Reshaping a nanobody against an acyl-CoA thioesterase

The surface this nanobody covers, on an acyl-CoA thioesterase from Actinomycetes, is built from helices, their neighbouring loops and the edge of a strand. It mixes hydrophobic side chains with polar ones and exposed backbone. Every structure here is a prediction, and every effect on binding is judged from those models rather than measured.

Target sequence: MNNAVALEYLEAGRWDWMGRQGIVHGDRVVAVVASIQLDYLAEIPRGEVEVRTRLESPTEAEIADDDLTFRARFRQRLHLPQVPGPAVDALVTVAFLDTELRCLVSMQDFLAAAAPADGAAYYRVECR

Starting nanobody: QVQLVESGGGLVRTGGSLRLSCAASGSISKKLLFKWYRQAPGLQREWIATITDDGRVNYASSVEGRFTGSRENEETVYLYLNNLEPEDTAVYYCEVFDLRSLEQYWGQGTQVTVSS

This is the structural model for those sequences.
């Protein structure tokens, strides 16, 4: 599996995670990839893979710098059937963006935008 | 570890009302975002409401106008279910998202049954 194919699986996993949170595609507030750290740990043959996706706990620096409010890291792992351990391990940094104002938004505002009501005026947006 | 307890479910007639509650405990940060979901038998879990740590509430279109979410305090939220219909029959789940640790926790669910 090459880099491009692995990235497609990882992206699909993030969209699945967002769907499980009730986040609707095409909304004003989105998560955009800022960086990816990717480790290939085993070869992935043709066939189905399982993508496991979770939010990574923040570092002490992220907490201290208040960066947590506007960024998050997804830990994503590709697994093969019947094989223990991941074949790919990735750390994907995302920023949360208001696509109309083109500004960063907080993680809470991102999570709350999953099904925005007409109360969008209560939406906290901070341009960065 | 955060523990969640949902309560307030039960059997109610069409047009009736219930109040669900979700209480979290064990959170160090107490910066919690709550979500309500429901799952009818054989269906996927459906998001219905989000309650932010500052008390804003967003609703799914399927329940807007009939359901009202509110925040009592940092660790407790309610979901008021009004004008209930048989199709609202489901197990209602609370999820909490700790905005500092980025960990998610689910409750055990509470059954709501609406009879005609």

Residues are numbered sequentially along each chain, not by an antibody scheme. Each round changes the best design so far, called the reference, and is compared with it. The starting nanobody is the first reference.

Round 1. K35L/L99D replaces the binder's Lys35 in CDR1, which hydrogen-bonds to the backbone of target Gln21, and Leu99 in CDR3, which rests against target Gln108. Predicted affinity decreases sharply, and the variant cannot be placed reliably on the target. Leucine cannot make the lysine's hydrogen bond, and aspartate puts a charge where a hydrophobic side chain sat. Either could be responsible.

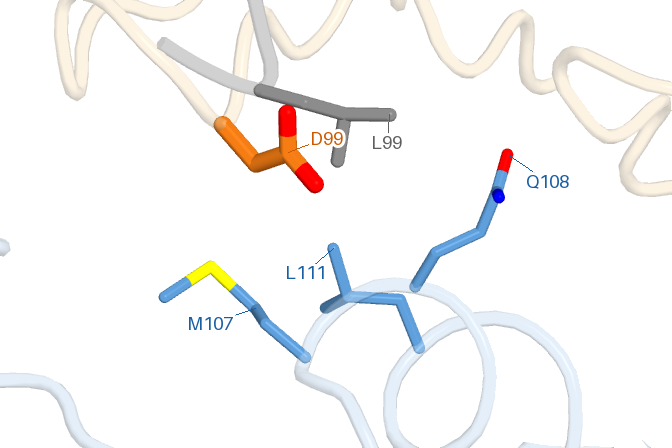
L99D, laid onto the reference pose near target Met107, Gln108 and Leu111, with the old side chain gray, the new one orange and the target's residues blue. Dashes in these pictures mark polar contacts in a single prediction; the text follows the consensus of the predictions, so the two can differ.

Round 2. E95N shortens and neutralizes the binder's Glu95, a CDR3 residue that only grazes target Gln21. Predicted affinity is essentially unchanged, so the reference stays. Asn95 makes no lasting contact. Elsewhere, binder Arg56 settles against target Tyr123, and binder Leu102 leaves target Leu68. The charge at position 95 appears to contribute little.

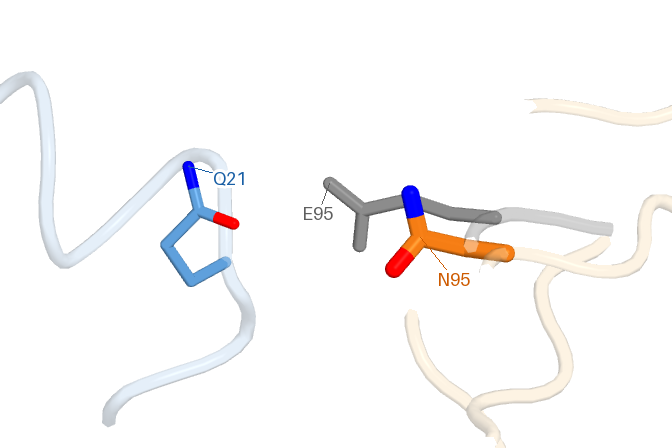
E95N beside target Gln21.

Round 3. N58G/Y59D alters adjacent CDR2 residues. The binder's Asn58 hydrogen-bonds to the backbone of target Ala112, while its Tyr59 has no regular partner on the target. The pair is predicted to impair binding, and no dependable pose emerges. Glycine gives up the hydrogen-bonding amide and may loosen the chain, but losing the tyrosine could also disturb the nanobody itself.

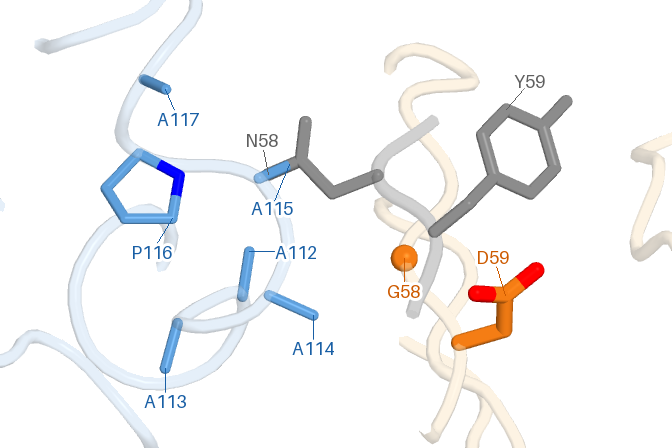
N58G/Y59D along the target stretch from Ala112 to Ala117.

Round 4. D54S changes the binder's Asp54, a CDR2 residue with no persistent target contact. Predicted affinity decreases greatly, and the modelled placement becomes uncertain. The contacts do not explain this. Aspartates often stabilize tight turns, so this one may shape the loop that presents its neighbour Asp53 to the target.

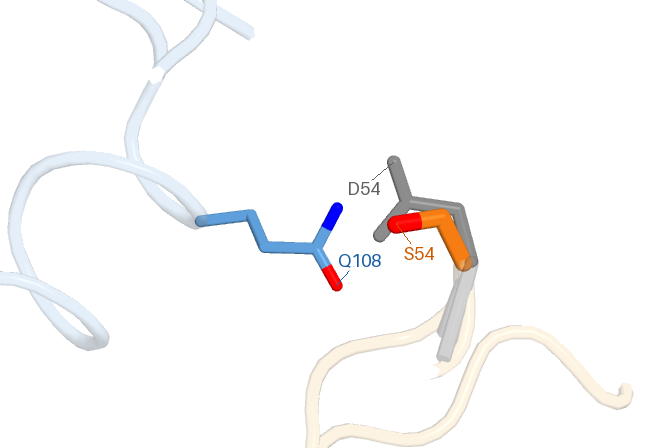
D54S, laid onto the reference pose near target Gln108.

Round 5. L102G removes the side chain of the binder's Leu102, which extends from CDR3 to target Leu55, Pro58, Leu68 and Met107. This is predicted to impair binding, and the complex has no well-defined arrangement. Those target residues form a hydrophobic patch, which glycine probably leaves uncovered while also making the loop more flexible.

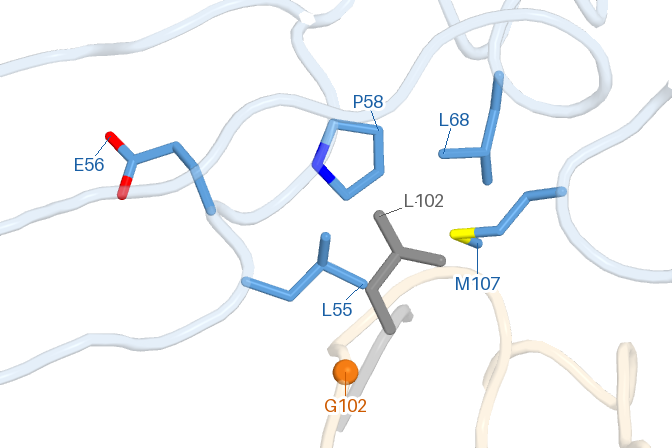
L102G among target Leu55, Glu56, Pro58, Leu68 and Met107.

Round 6. L99T puts threonine in place of the binder's Leu99, which lies against target Gln108. Predicted affinity decreases, with no trustworthy pose to inspect. Like the aspartate of round 1, threonine brings a polar group to this position. Target Gln108 is polar at its tip, but its nonpolar stem and the nearby Leu111 may favor a hydrocarbon partner.

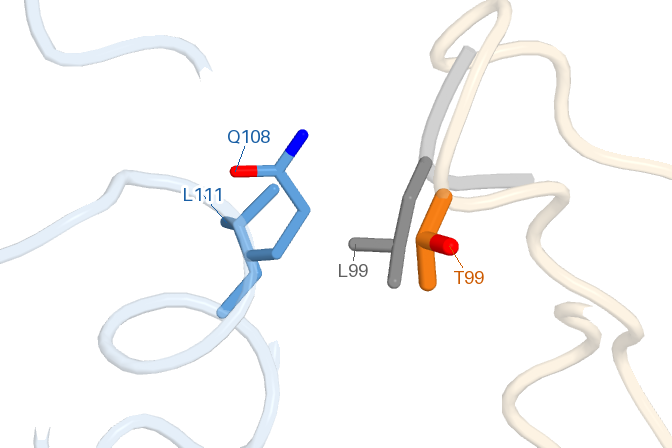
L99T next to target Gln108 and Leu111.

Round 7. K35F/Q104L replaces two binder residues that hydrogen-bond to target Gln21: Lys35, which reaches its backbone, and Gln104 in CDR3. Together they are predicted to impair binding severely, and the docking becomes unreliable. Neither new side chain can replace those bonds, so polar groups on the target may be left without partners.

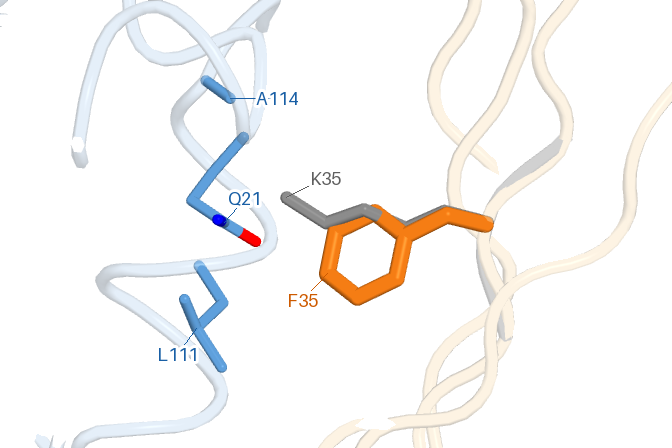
K35F, laid onto the reference pose near target Gln21, Leu111 and Ala114.

Round 8. Q104L is now made alone, removing the amide with which the binder's Gln104 bonds to target Gln21. Predicted affinity decreases, though less than in round 7, and the pose is again unsettled. A polar side chain seems to suit this position better than leucine. The comparison also suggests that Phe35 added harm of its own.

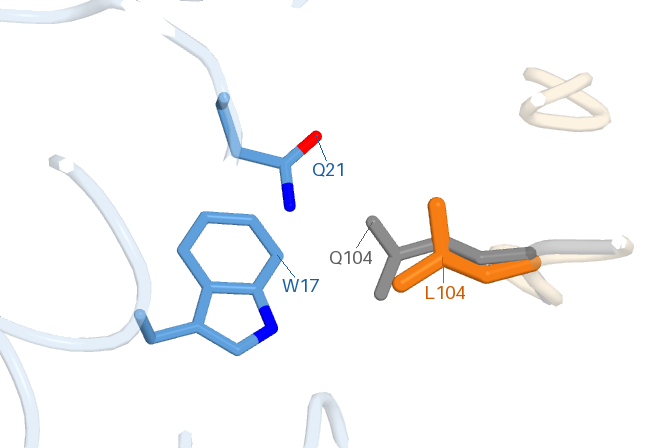
Q104L near target Trp17 and Gln21.

Round 9. T52Q/D53S changes two binder residues in CDR2 that meet target Gln108. Thr52 leans on it, while Asp53 both touches it and hydrogen-bonds to it through backbone and side chain. The combination is predicted to impair binding and yields no convincing complex. Glutamine may be too long for the space, or serine too short to stand in for aspartate. This round cannot tell which.

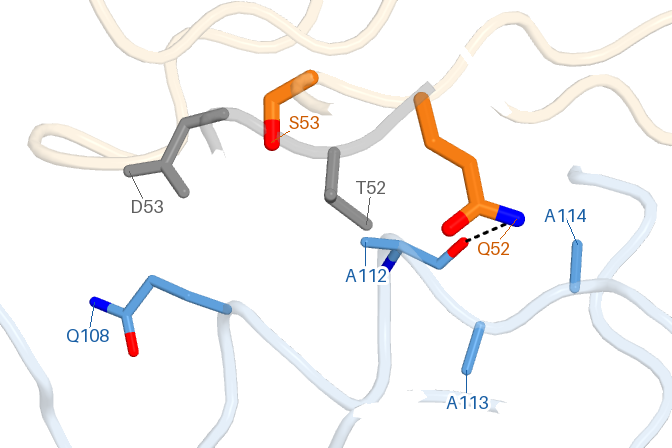
T52Q/D53S facing target Gln108, Ala112, Ala113 and Ala114.

Round 10. Y59W/E95I changes the binder's Tyr59, which has no stable target contact, and Glu95, which just brushes target Gln21. Predicted affinity decreases, and the binder's position is left in doubt. The contacts offer little explanation. Position 95 accepted asparagine, but isoleucine is chemically very different, so the loss cannot simply be assigned to the tryptophan.

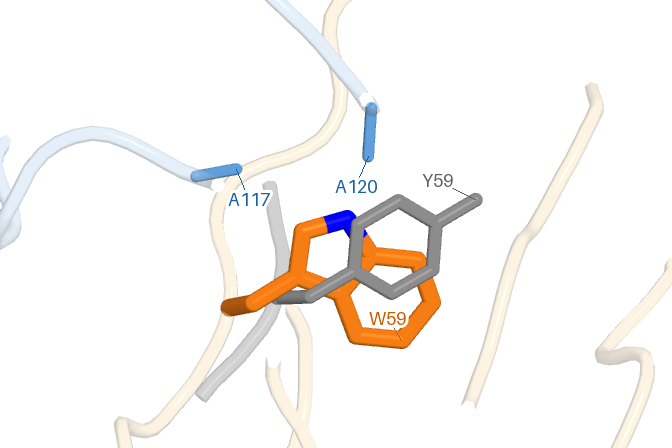
Y59W near target Ala117 and Ala120.

Round 11. L99V/L102F trims the binder's Leu99, which sits on target Gln108, and enlarges Leu102, which covers target Leu55, Pro58, Leu68 and Met107. Predicted affinity increases, and this variant becomes the reference. The pose shifts. Val99 stays against Gln108 and adds a backbone hydrogen bond to it, while Phe102 spreads across target Leu55, Glu56, Ser57, Pro58, Thr69 and Met107. Binder Leu33 and Thr52 move from target Gln108 to Ala112, binder Asp53 forms a salt bridge with target Arg124, and binder Trp47 leaves target Ala115. The broad ring plausibly fills the hydrophobic patch better, although this round does not separate the two changes.

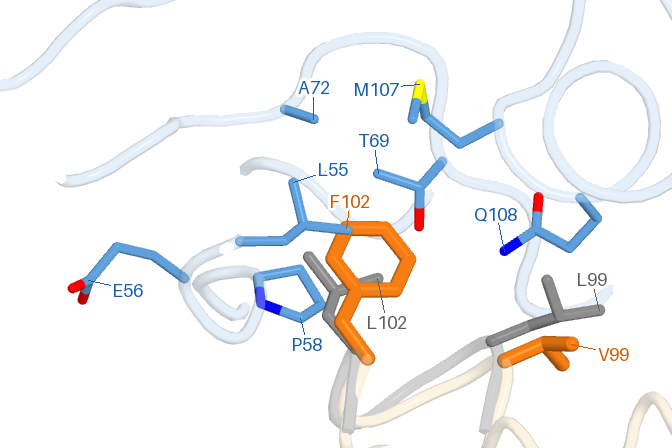
L99V/L102F against target Leu55, Glu56, Pro58, Thr69, Ala72, Met107 and Gln108.

Round 12. D53S/F102L removes the charge of the binder's Asp53, now paired with target Arg124, and returns Phe102, on the patch around target Leu55 and Met107, to leucine. A large decrease in predicted affinity follows, and the model settles on no clear pose. Losing the salt bridge and shrinking the hydrophobic contact are both credible causes.

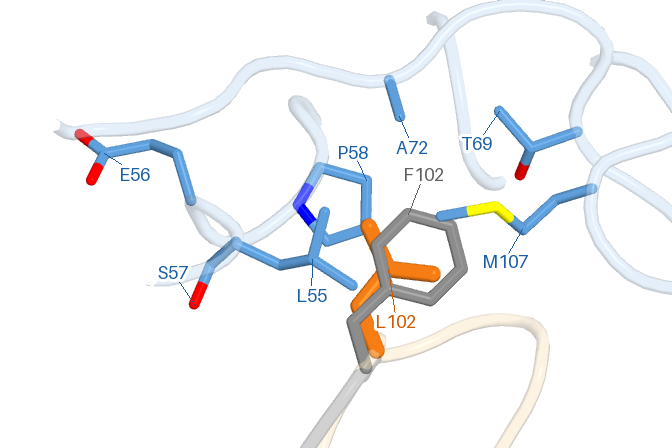
F102L at the patch including target Leu55, Ser57, Pro58, Thr69 and Met107.

Round 13. K31W replaces the binder's Lys31 in CDR1, which in the reference hydrogen-bonds to the backbone of target Asp66 and lies along Asp67. The change is predicted to improve binding and is carried forward with Val99 and Phe102. Trp31 contacts target Asp67, Leu68 and Gln108. Binder Phe97 gains contact with target Trp17, and binder Val99 and Phe102 both reach target Leu111. In exchange, binder Lys35 loses a bond to the backbone of Leu111, and binder Trp47 and Thr50 leave target Ala114 and Ala112. Despite the acidic neighbours, a large ring spanning the loop and the helix seems to be worth more here than a positive charge.

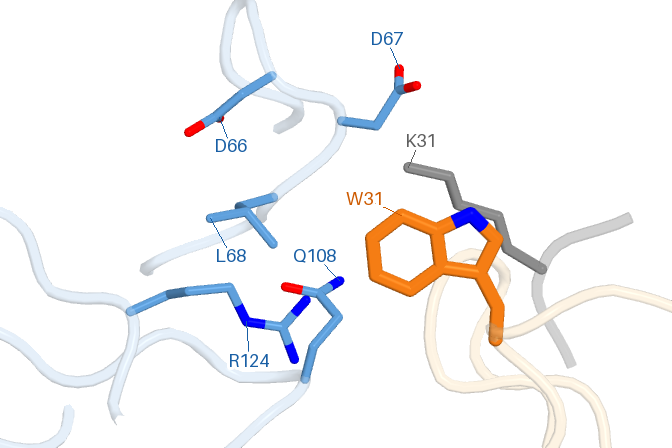
K31W among target Asp66, Asp67, Leu68, Gln108 and Arg124.

Round 14. K35H substitutes histidine for the binder's Lys35, still bonded to the backbone of target Gln21. Predicted affinity decreases steeply, and no reliable binding geometry remains. This is the first change to Lys35 on its own. Histidine can donate a hydrogen bond, but it is shorter, stiffer and mostly uncharged. The site probably needs lysine's reach and charged tip, which the leucine and phenylalanine tried earlier also lack.

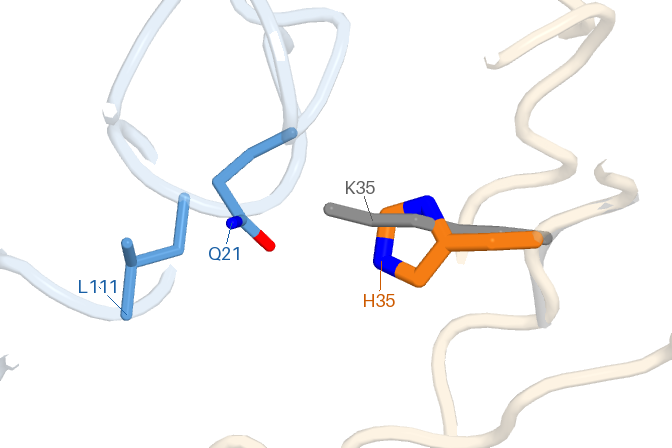
K35H, laid onto the reference pose near target Gln21 and Leu111.

Round 15. F102L alone changes the binder's Phe102, which now touches target Leu55, Ser57, Pro58, Thr69, Ala72, Met107 and Leu111. It is predicted to impair binding greatly, leaving the pose unresolved. With nothing else altered, the loss belongs to position 102. Leucine served in the starting design, but it apparently cannot cover the broad patch that the ring occupies in this reference.

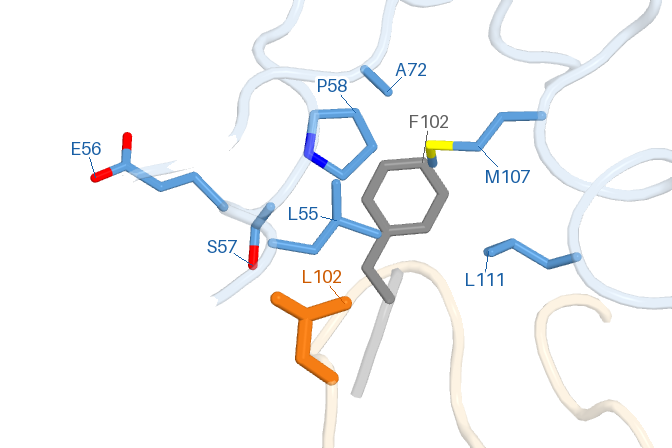
F102L surrounded by target Leu55, Glu56, Ser57, Pro58, Ala72, Met107 and Leu111.

Round 16. W31Y/F102A shrinks the binder's Trp31, which rests on target Asp67, Leu68 and Gln108, and Phe102, which fills the patch around target Leu55 and Met107. Predicted affinity decreases by a wide margin, and the pose shifts. Tyr31 bonds to the backbone of target Asp66 and touches Asp66, Asp67 and Gln108, but not Leu68. Ala102 reaches only target Leu55 and Glu56. Binder Phe97 trades target Trp17 for Leu55, and binder Val99 loses both its bond to Gln108 and its contact with Leu111. Given round 15, the alanine is a likely cause, while the tyrosine's own effect is unknown.

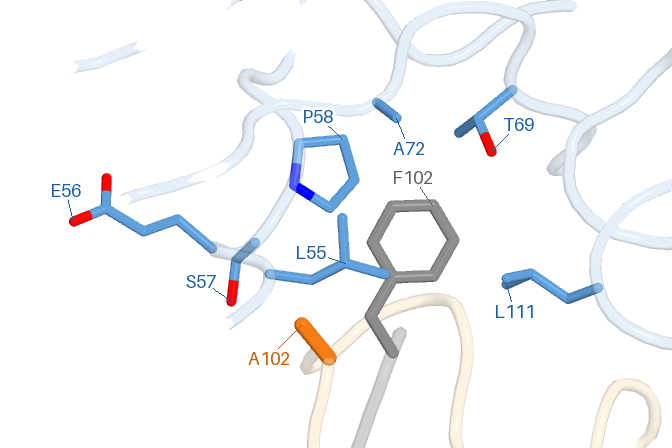
F102A facing target Leu55, Glu56, Ser57, Pro58, Thr69, Ala72 and Leu111.

Round 17. E95Q/V99L neutralizes the binder's Glu95, which has no consistent target contact, and restores leucine in place of Val99, which touches target Gln108 and Leu111 and bonds to Gln108 through its backbone. The pair is predicted to improve binding and becomes the reference. Leu99 keeps the same contacts, and Gln95 makes no lasting ones. Binder Lys35 adds a further hydrogen bond to target Gln21, while binder Gln104 loses its own. Leucine may fit more snugly, or removing the acid may free Lys35 to engage the target, but neither idea is tested separately.

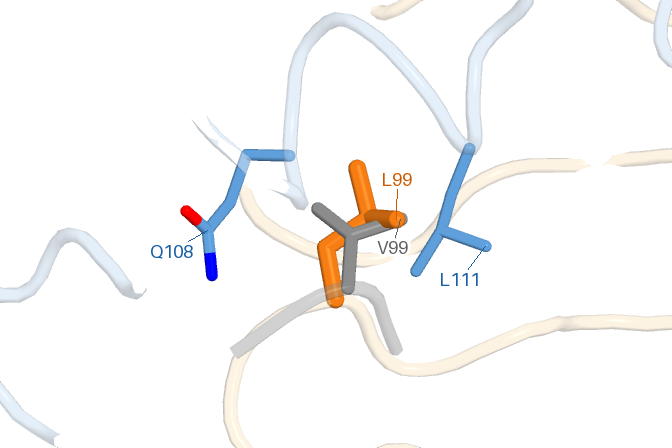
V99L against target Gln108 and Leu111.

The design from round 17 is the best overall. It differs from the start by K31W/E95Q/L102F, its predicted affinity is far higher, and its interface is modelled with confidence.

Final nanobody: QVQLVESGGGLVRTGGSLRLSCAASGSISKWLLFKWYRQAPGLQREWIATITDDGRVNYASSVEGRFTGSRENEETVYLYLNNLEPEDTAVYYCQVFDLRSFEQYWGQGTQVTVSS

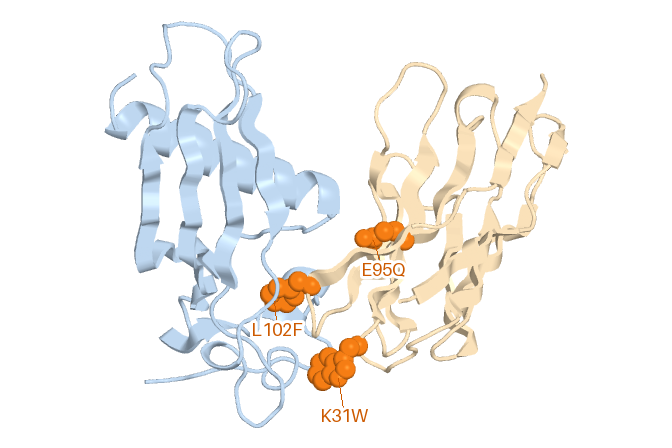
The whole final complex, with the target pale blue, the binder pale orange and the side chains that differ from the start as orange spheres.

Against this target, the predictions favor broad hydrophobic coverage bordered by hydrogen bonds. The clearest preferences are for large aromatic side chains: phenylalanine at binder position 102, over target Leu55, Pro58, Met107 and Leu111, and tryptophan at 31, against target Leu68 and Gln108. Position 99 favors an aliphatic residue, leucine in the best design, on target Gln108 and Leu111. Binder Phe97, never varied, extends the coverage to target Trp17.

On the polar side, the predictions favor lysine at binder position 35, bonding to target Gln21, and accept a neutral amide at 95. In the final model, binder Tyr37 and Gln44 bond to target Arg20, and binder Asn58 to the backbone of target Ala113. Binder Arg100 forms a salt bridge with target Asp67, while binder Ser101 and Glu103 bond to target Ser57. None of these supporting residues was changed on its own.

The changes to avoid, as far as the predictions go, are smaller side chains at binder position 102, polar ones at 99, replacements for Lys35 and leucine at 104. Binder Asp54 is also best kept, since even a residue with no steady hold on the target can matter greatly to predicted binding.